The starting design was an antibody Fv modelled against SdhE, an FAD assembly factor from Gammaproteobacteria. It sat across a helical patch of the target and an adjoining loop, with both chains making contact. All structures and outcomes described here came from computational prediction, and none was tested in the laboratory.

Target sequence: MSEQNLNAEEHIRRLRWHCRRGIKEVEVLLVPFFEERYTQLNPQDQQRFELLLEQHDVDMFEWFTHRSKPEDPDLAHIVSLVLSRVGS

Starting design: VH: EVQLVQSGAEVKKPGSSVKVSCKASGGTFKKHAFSWVRQAPGQGLEWMGGIILIVDSTNYAQKFQGRVTITADESTSTAYMELSSLRSEDTAVYYCARHVEEDEDSYHGMLSWGQGTLVTVSS VL: NFMLTQPHSVSESPGKTVTISCTRSSGSIGAFIVYWYQQRPGSAPTTVIYRNDNRPSGVPDRFSGSIDSSSNSASLTISGLKTEDEADYYCQSIDYSSIRDVFGGGTKLTVL

Numbering runs sequentially along each chain and follows no antibody scheme. Binder residues are marked heavy or light, and all others belong to the target.

In CDR-H2, heavy Ile52 lay against target Phe61 and Thr65, heavy Ile54 against Leu83 and Val86, and heavy Val55 against Glu25, Val28 and Leu29, while heavy Ser57 hydrogen-bonded to Glu25. CDR-H3 met the target loop from Arg67 to Lys69. Light Tyr96 and light Ile99 shared the nonpolar surface around Ile23 and Phe61, and light Arg51 formed a salt bridge with Glu62. Each variant was compared with the parent sequence, meaning the best design up to that point.

The first substitution was heavy G109S in CDR-H3, where the glycine only grazed target Arg67. The variant ranked better and became the parent sequence. The serine rested against Arg67 and hydrogen-bonded to the backbone of His66 and Arg67, including a bond between the two main chains. Nearby, heavy Glu104 and heavy Tyr107 gained backbone hydrogen bonds with Lys69, and the tyrosine reached Glu71, although heavy His108 let go of Lys69. Replacing a flexible glycine with a hydrogen bond donor probably helped CDR-H3 settle along the target loop.

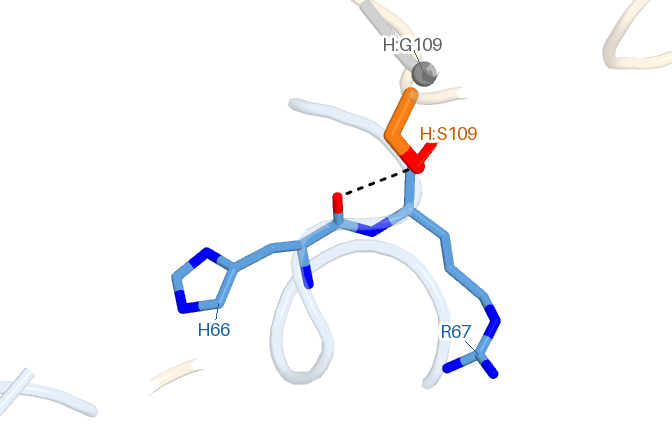
Heavy G109S beside target His66 and Arg67, with the old side chain in gray, the new one in orange and target residues in blue. In every panel, a dashed line is a polar contact in that particular model; the text goes by what most predictions agree on, which may be fewer bonds.

Heavy S109R then replaced that serine, with its bonds to the His66 and Arg67 backbone. Predicted binding was about the same, so the serine stayed. Arginine still bonded to the His66 backbone and leaned on both residues, but it lost the main-chain pairing with Arg67 and brought a positive charge near Lys69. The added contact may have offset those costs.

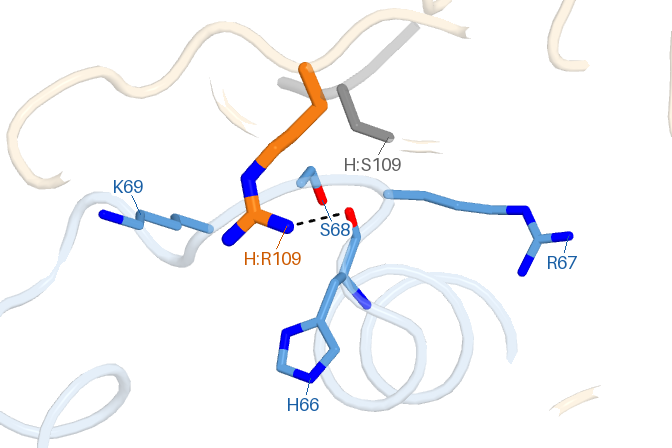
Heavy S109R with target His66, Arg67, Ser68 and Lys69.

In CDR-L3, light I94R changed an isoleucine that made only faint contact with target Phe61, Glu62 and Arg67. This variant ranked worse and was dropped. The arginine reached Phe61 but sat close to the positive Arg67, and light Ile99 lost its contact with Ile23. New salt bridges formed from light Arg51 to Asp59 and from light Asp101 to Arg67, but they apparently did not make up for the charge repulsion and lost packing.

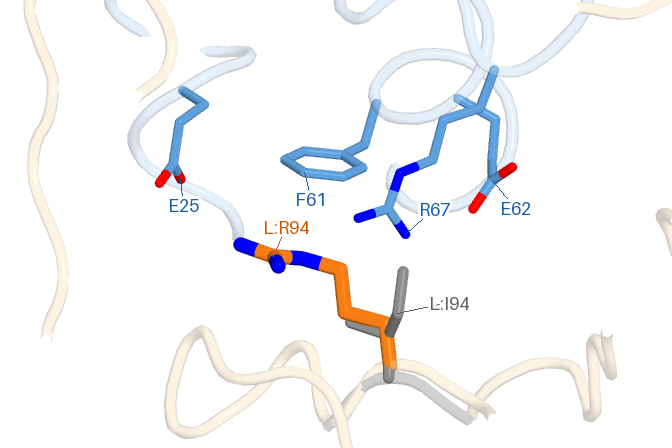
Light I94R among target Glu25, Phe61, Glu62 and Arg67.

Heavy K31L, in CDR-H1, replaced a lysine that lay against target His66 and Ser88. The ranking hardly moved, and the lysine was retained. The leucine gave up that packing and made a backbone hydrogen bond to His66, which suggests that a positive charge was not essential here.

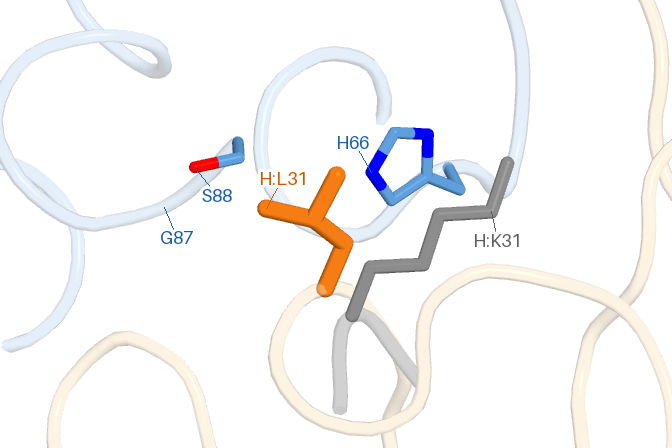
Heavy K31L near target His66, Gly87 and Ser88.

Heavy S106A removed the hydroxyl from a CDR-H3 serine that just brushed target Lys69. Predicted binding was essentially unchanged, and the parent sequence stood. The alanine had no lasting contact with the target, so the hydroxyl had probably contributed little.

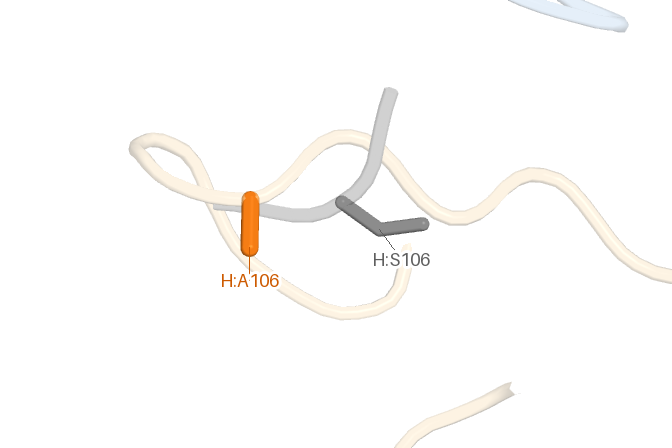
Heavy S106A, with no target residue close enough to be drawn.

Light I99F put an aromatic ring in place of the CDR-L3 isoleucine nestled against target Ile23, Glu25 and Phe61. Predicted binding was far weaker, and the isoleucine stayed. Phenylalanine touched the same residues, but heavy Ile52 lost Thr65, and heavy Asn59 lost a hydrogen bond it had made to Glu25 in the parent sequence. The site may be fitted closely to the shape of isoleucine, so that a different shape disturbs the neighbouring CDR-H2.

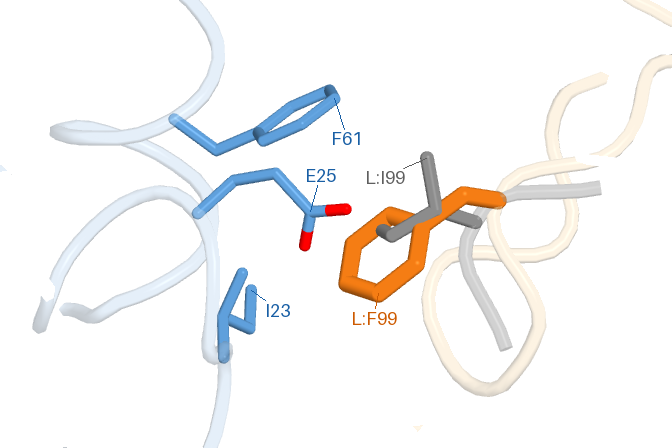
Light I99F against target Ile23, Glu25 and Phe61.

The next variant combined heavy S57R with light Y96F. The serine had hydrogen-bonded to target Glu25, while the tyrosine had covered Ile23, Val58 and Phe61 and bonded to Glu62. The pair ranked worse and was not carried forward. Both new residues kept the packing but lost the hydrogen bonds, and the arginine formed no salt bridge with Glu25 despite its opposite charge. The heavy Asn59 bond to Glu25 also went, as did contacts with Thr65 and His66. Removing hydroxyl partners from the two glutamates was a plausible cost, though neither substitution was tested alone.

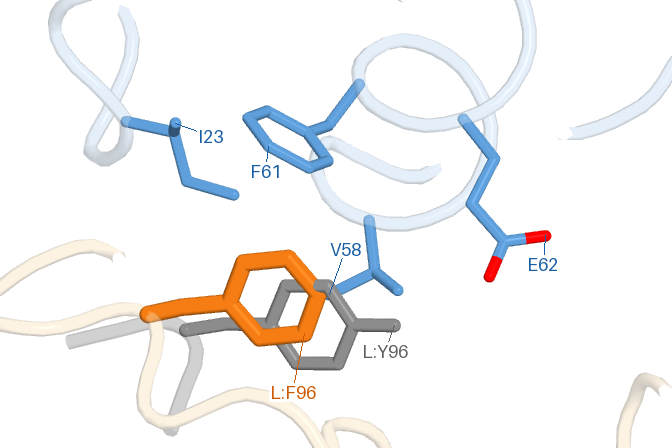
Light Y96F with target Ile23, Val58, Phe61 and Glu62.

Heavy S57H and heavy Y107A were also made together, replacing the same serine at target Glu25 and the tyrosine that paired with the Lys69 backbone and rested on Glu71. Predicted binding weakened, and neither was kept. Histidine preserved a hydrogen bond to Glu25, and alanine preserved the backbone pairing but no longer reached Glu71. Either that lost contact or a poorer fit of the bulkier histidine could have been responsible.

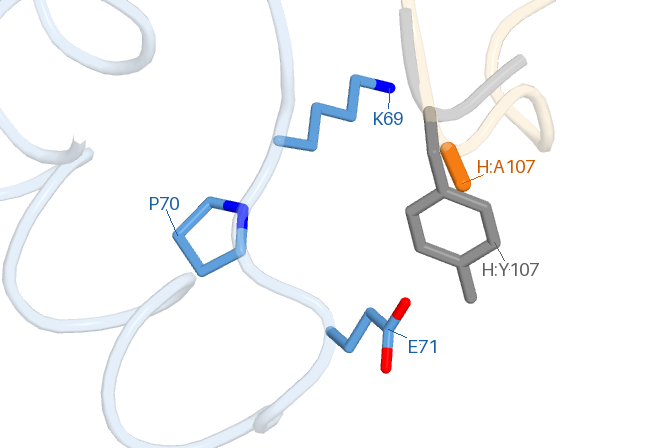
Heavy Y107A beside target Lys69, Pro70 and Glu71.

At the base of CDR-H3, heavy H99F replaced a histidine that both touched and hydrogen-bonded to target Arg67. It ranked better and joined heavy G109S in the parent sequence. Phenylalanine stayed against Arg67 without the hydrogen bond, and heavy Tyr107 slipped off Glu71. The contacts alone did not explain the gain, but a nonpolar aromatic ring may be a better surface for the long side chain and flat cationic tip of arginine.

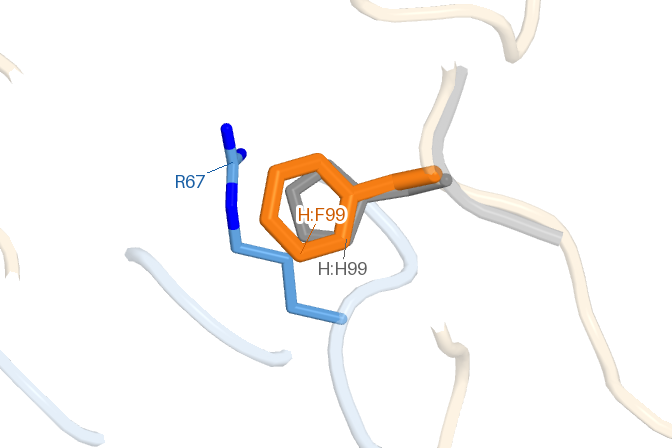
Heavy H99F next to target Arg67.

Heavy Y107L exchanged the tyrosine, which now lay against target Lys69 as well as pairing with its backbone. This variant ranked level with the parent sequence and was not adopted. Leucine kept the pairing, added a backbone hydrogen bond to Ser68 and touched Glu71, while heavy His108 also bonded to Ser68. The main-chain bond had now survived with tyrosine, alanine and leucine, so it appeared not to depend on an aromatic side chain.

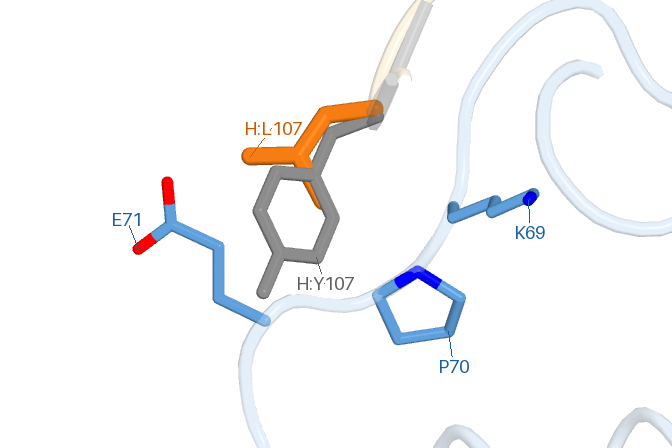
Heavy Y107L alongside target Lys69, Pro70 and Glu71.

Light Y35D and light I94Y together altered two residues at the fringe of target Glu62 and Arg67. The result was weaker predicted binding, and both were discarded. The aspartate made no stable contact, while the new tyrosine pressed on Phe61 and Arg67. Heavy Tyr107 gained Pro70 and Glu71, but light Ala31 lost Val58 and light Arg51 lost Ser68. A large ring may have displaced the light chain, or an acid may have been unwelcome in the vicinity of Glu62.

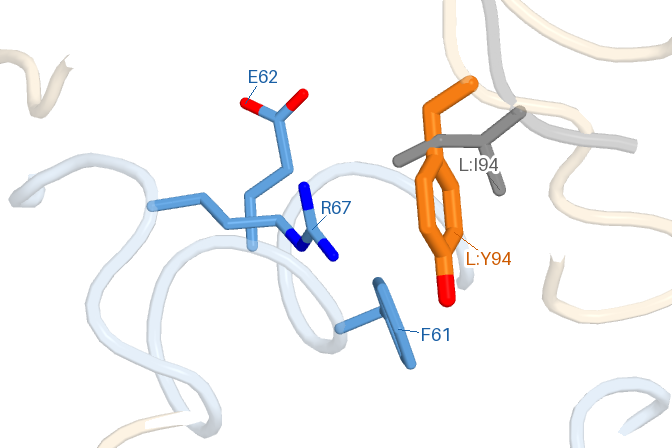
Light I94Y with target Phe61, Glu62 and Arg67.

Light G30D added an acid in CDR-L1, at a glycine with no persistent contact with the target. It made no appreciable difference to the ranking, and the glycine remained. The aspartate did not engage the target either, which probably explains the tolerance.

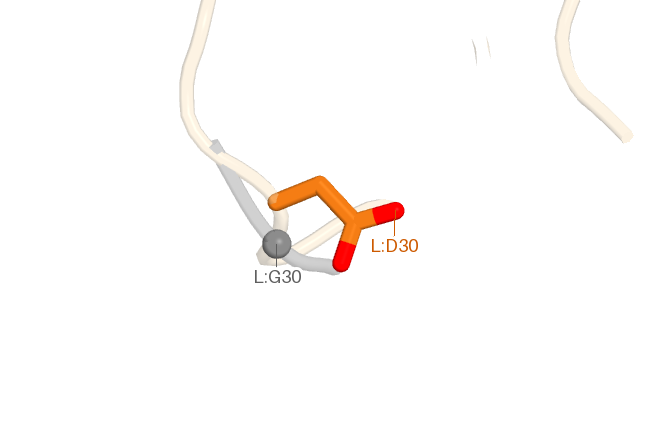
Light G30D, with no target residue near enough to show.

Heavy A33P was paired with light I94L. The CDR-H1 alanine had scarcely reached target Arg67, and the isoleucine had only skimmed Glu62 and Arg67. Predicted binding was stronger, and both substitutions entered the parent sequence. Proline settled against Thr65 and leucine against Phe61, and heavy Ile52 gained contact with Glu25. In exchange, heavy Ile54 left Val86, light Arg51 left Ser68, and heavy Glu101 lost a salt bridge with Lys69. Turning marginal contacts into nonpolar packing probably outweighed those losses, although the share of each substitution is unknown.

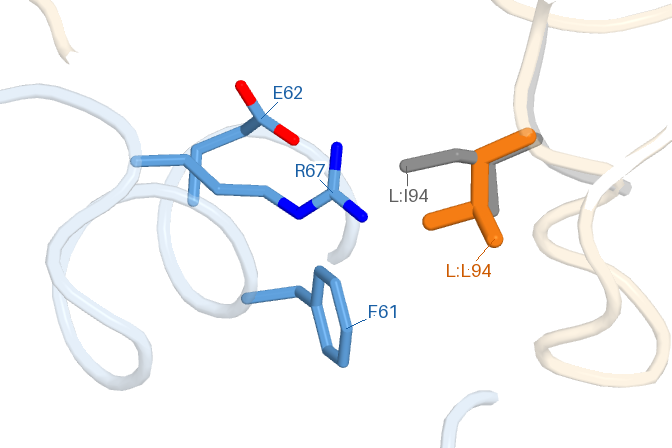
Light I94L with target Phe61, Glu62 and Arg67.

Heavy S57T and light I99L replaced the serine bonded to target Glu25 and the isoleucine lying on Ile23, Glu25 and Phe61. The variant ranked far worse and was set aside. Threonine lost the hydrogen bond and hardly met Glu25, and heavy Asn59 lost its bond there too. Leucine kept Glu25 and Phe61 but missed Ile23, and a new contact between heavy Ile54 and Phe64 did not compensate. Adding one methyl group and moving another preserved the chemistry, which suggests that exact shape mattered at one or both positions.

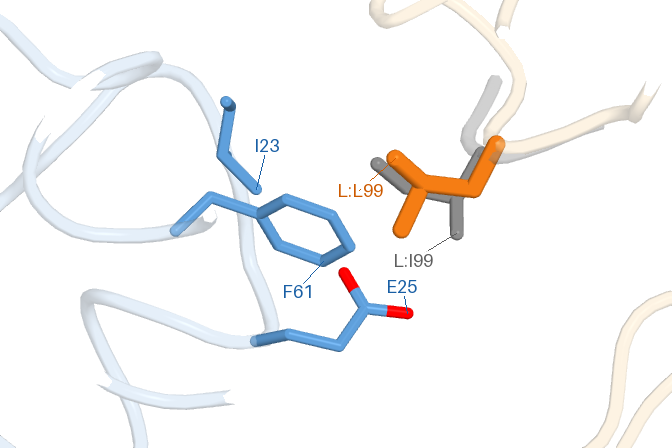
Light I99L against target Ile23, Glu25 and Phe61.

Heavy K31T shortened the side chain that rested on target His66. It ranked worse, so the lysine stayed. Threonine still touched His66, but heavy Ile52 and heavy Asn59 lost their contacts with Glu25, and light Ile99 lost Ile23, while contacts appeared at Val86 and Pro70. Leucine had been tolerated here in an earlier parent sequence, so the lost charge seems an unlikely cause. A residue branched close to the backbone may instead have shifted how the Fv sat.

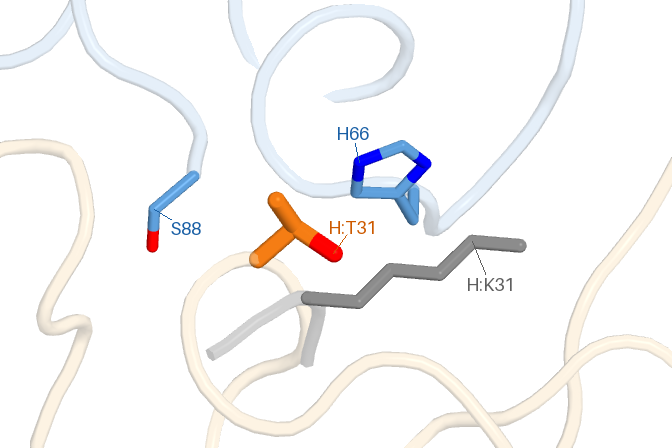
Heavy K31T near target His66 and Ser88.

The best design overall carried heavy A33P, heavy H99F, heavy G109S and light I94L. It ranked far better than the starting design, and its interface was predicted with confidence.

Final design: VH: EVQLVQSGAEVKKPGSSVKVSCKASGGTFKKHPFSWVRQAPGQGLEWMGGIILIVDSTNYAQKFQGRVTITADESTSTAYMELSSLRSEDTAVYYCARFVEEDEDSYHSMLSWGQGTLVTVSS VL: NFMLTQPHSVSESPGKTVTISCTRSSGSIGAFIVYWYQQRPGSAPTTVIYRNDNRPSGVPDRFSGSIDSSSNSASLTISGLKTEDEADYYCQSLDYSSIRDVFGGGTKLTVL

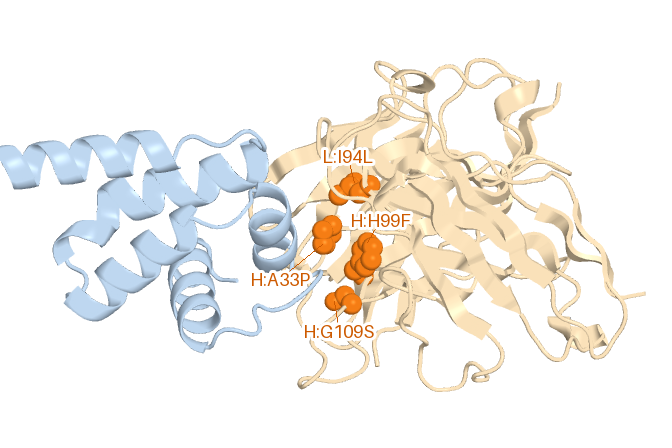
The whole final complex, with the target in pale blue, the binder in pale orange and the side chains that differ from the start as orange spheres.

Taken together, the predictions favored a binder that followed the target loop from His66 to Lys69 with backbone hydrogen bonds. That meant a donor side chain at heavy 109, where serine sufficed and arginine added nothing, and a phenylalanine at heavy 99 against Arg67. On the nonpolar patch of Ile23, Val58 and Phe61, they favored tyrosine at light 96 and isoleucine at light 99, along with the combination of light Leu94 on Phe61 and heavy Pro33 on Thr65. The flanking acids were best served by neutral hydrogen bond donors: heavy Ser57 and heavy Asn59 for Glu25, and light Tyr96, alongside the light Arg51 salt bridge, for Glu62.

The predictions disfavored arginine at light 94, close to Arg67, and threonine at heavy 31. Every variant that replaced heavy Ser57 or light Ile99 also ranked worse, although the serine was never changed alone. Heavy 106 and light 30 tolerated the substitutions tried, as heavy 107 did leucine, without benefit. The clearest things to avoid were breaking the heavy Asn59 bond to Glu25 and pulling light 99 away from Ile23, since each loss always came with weaker predicted binding.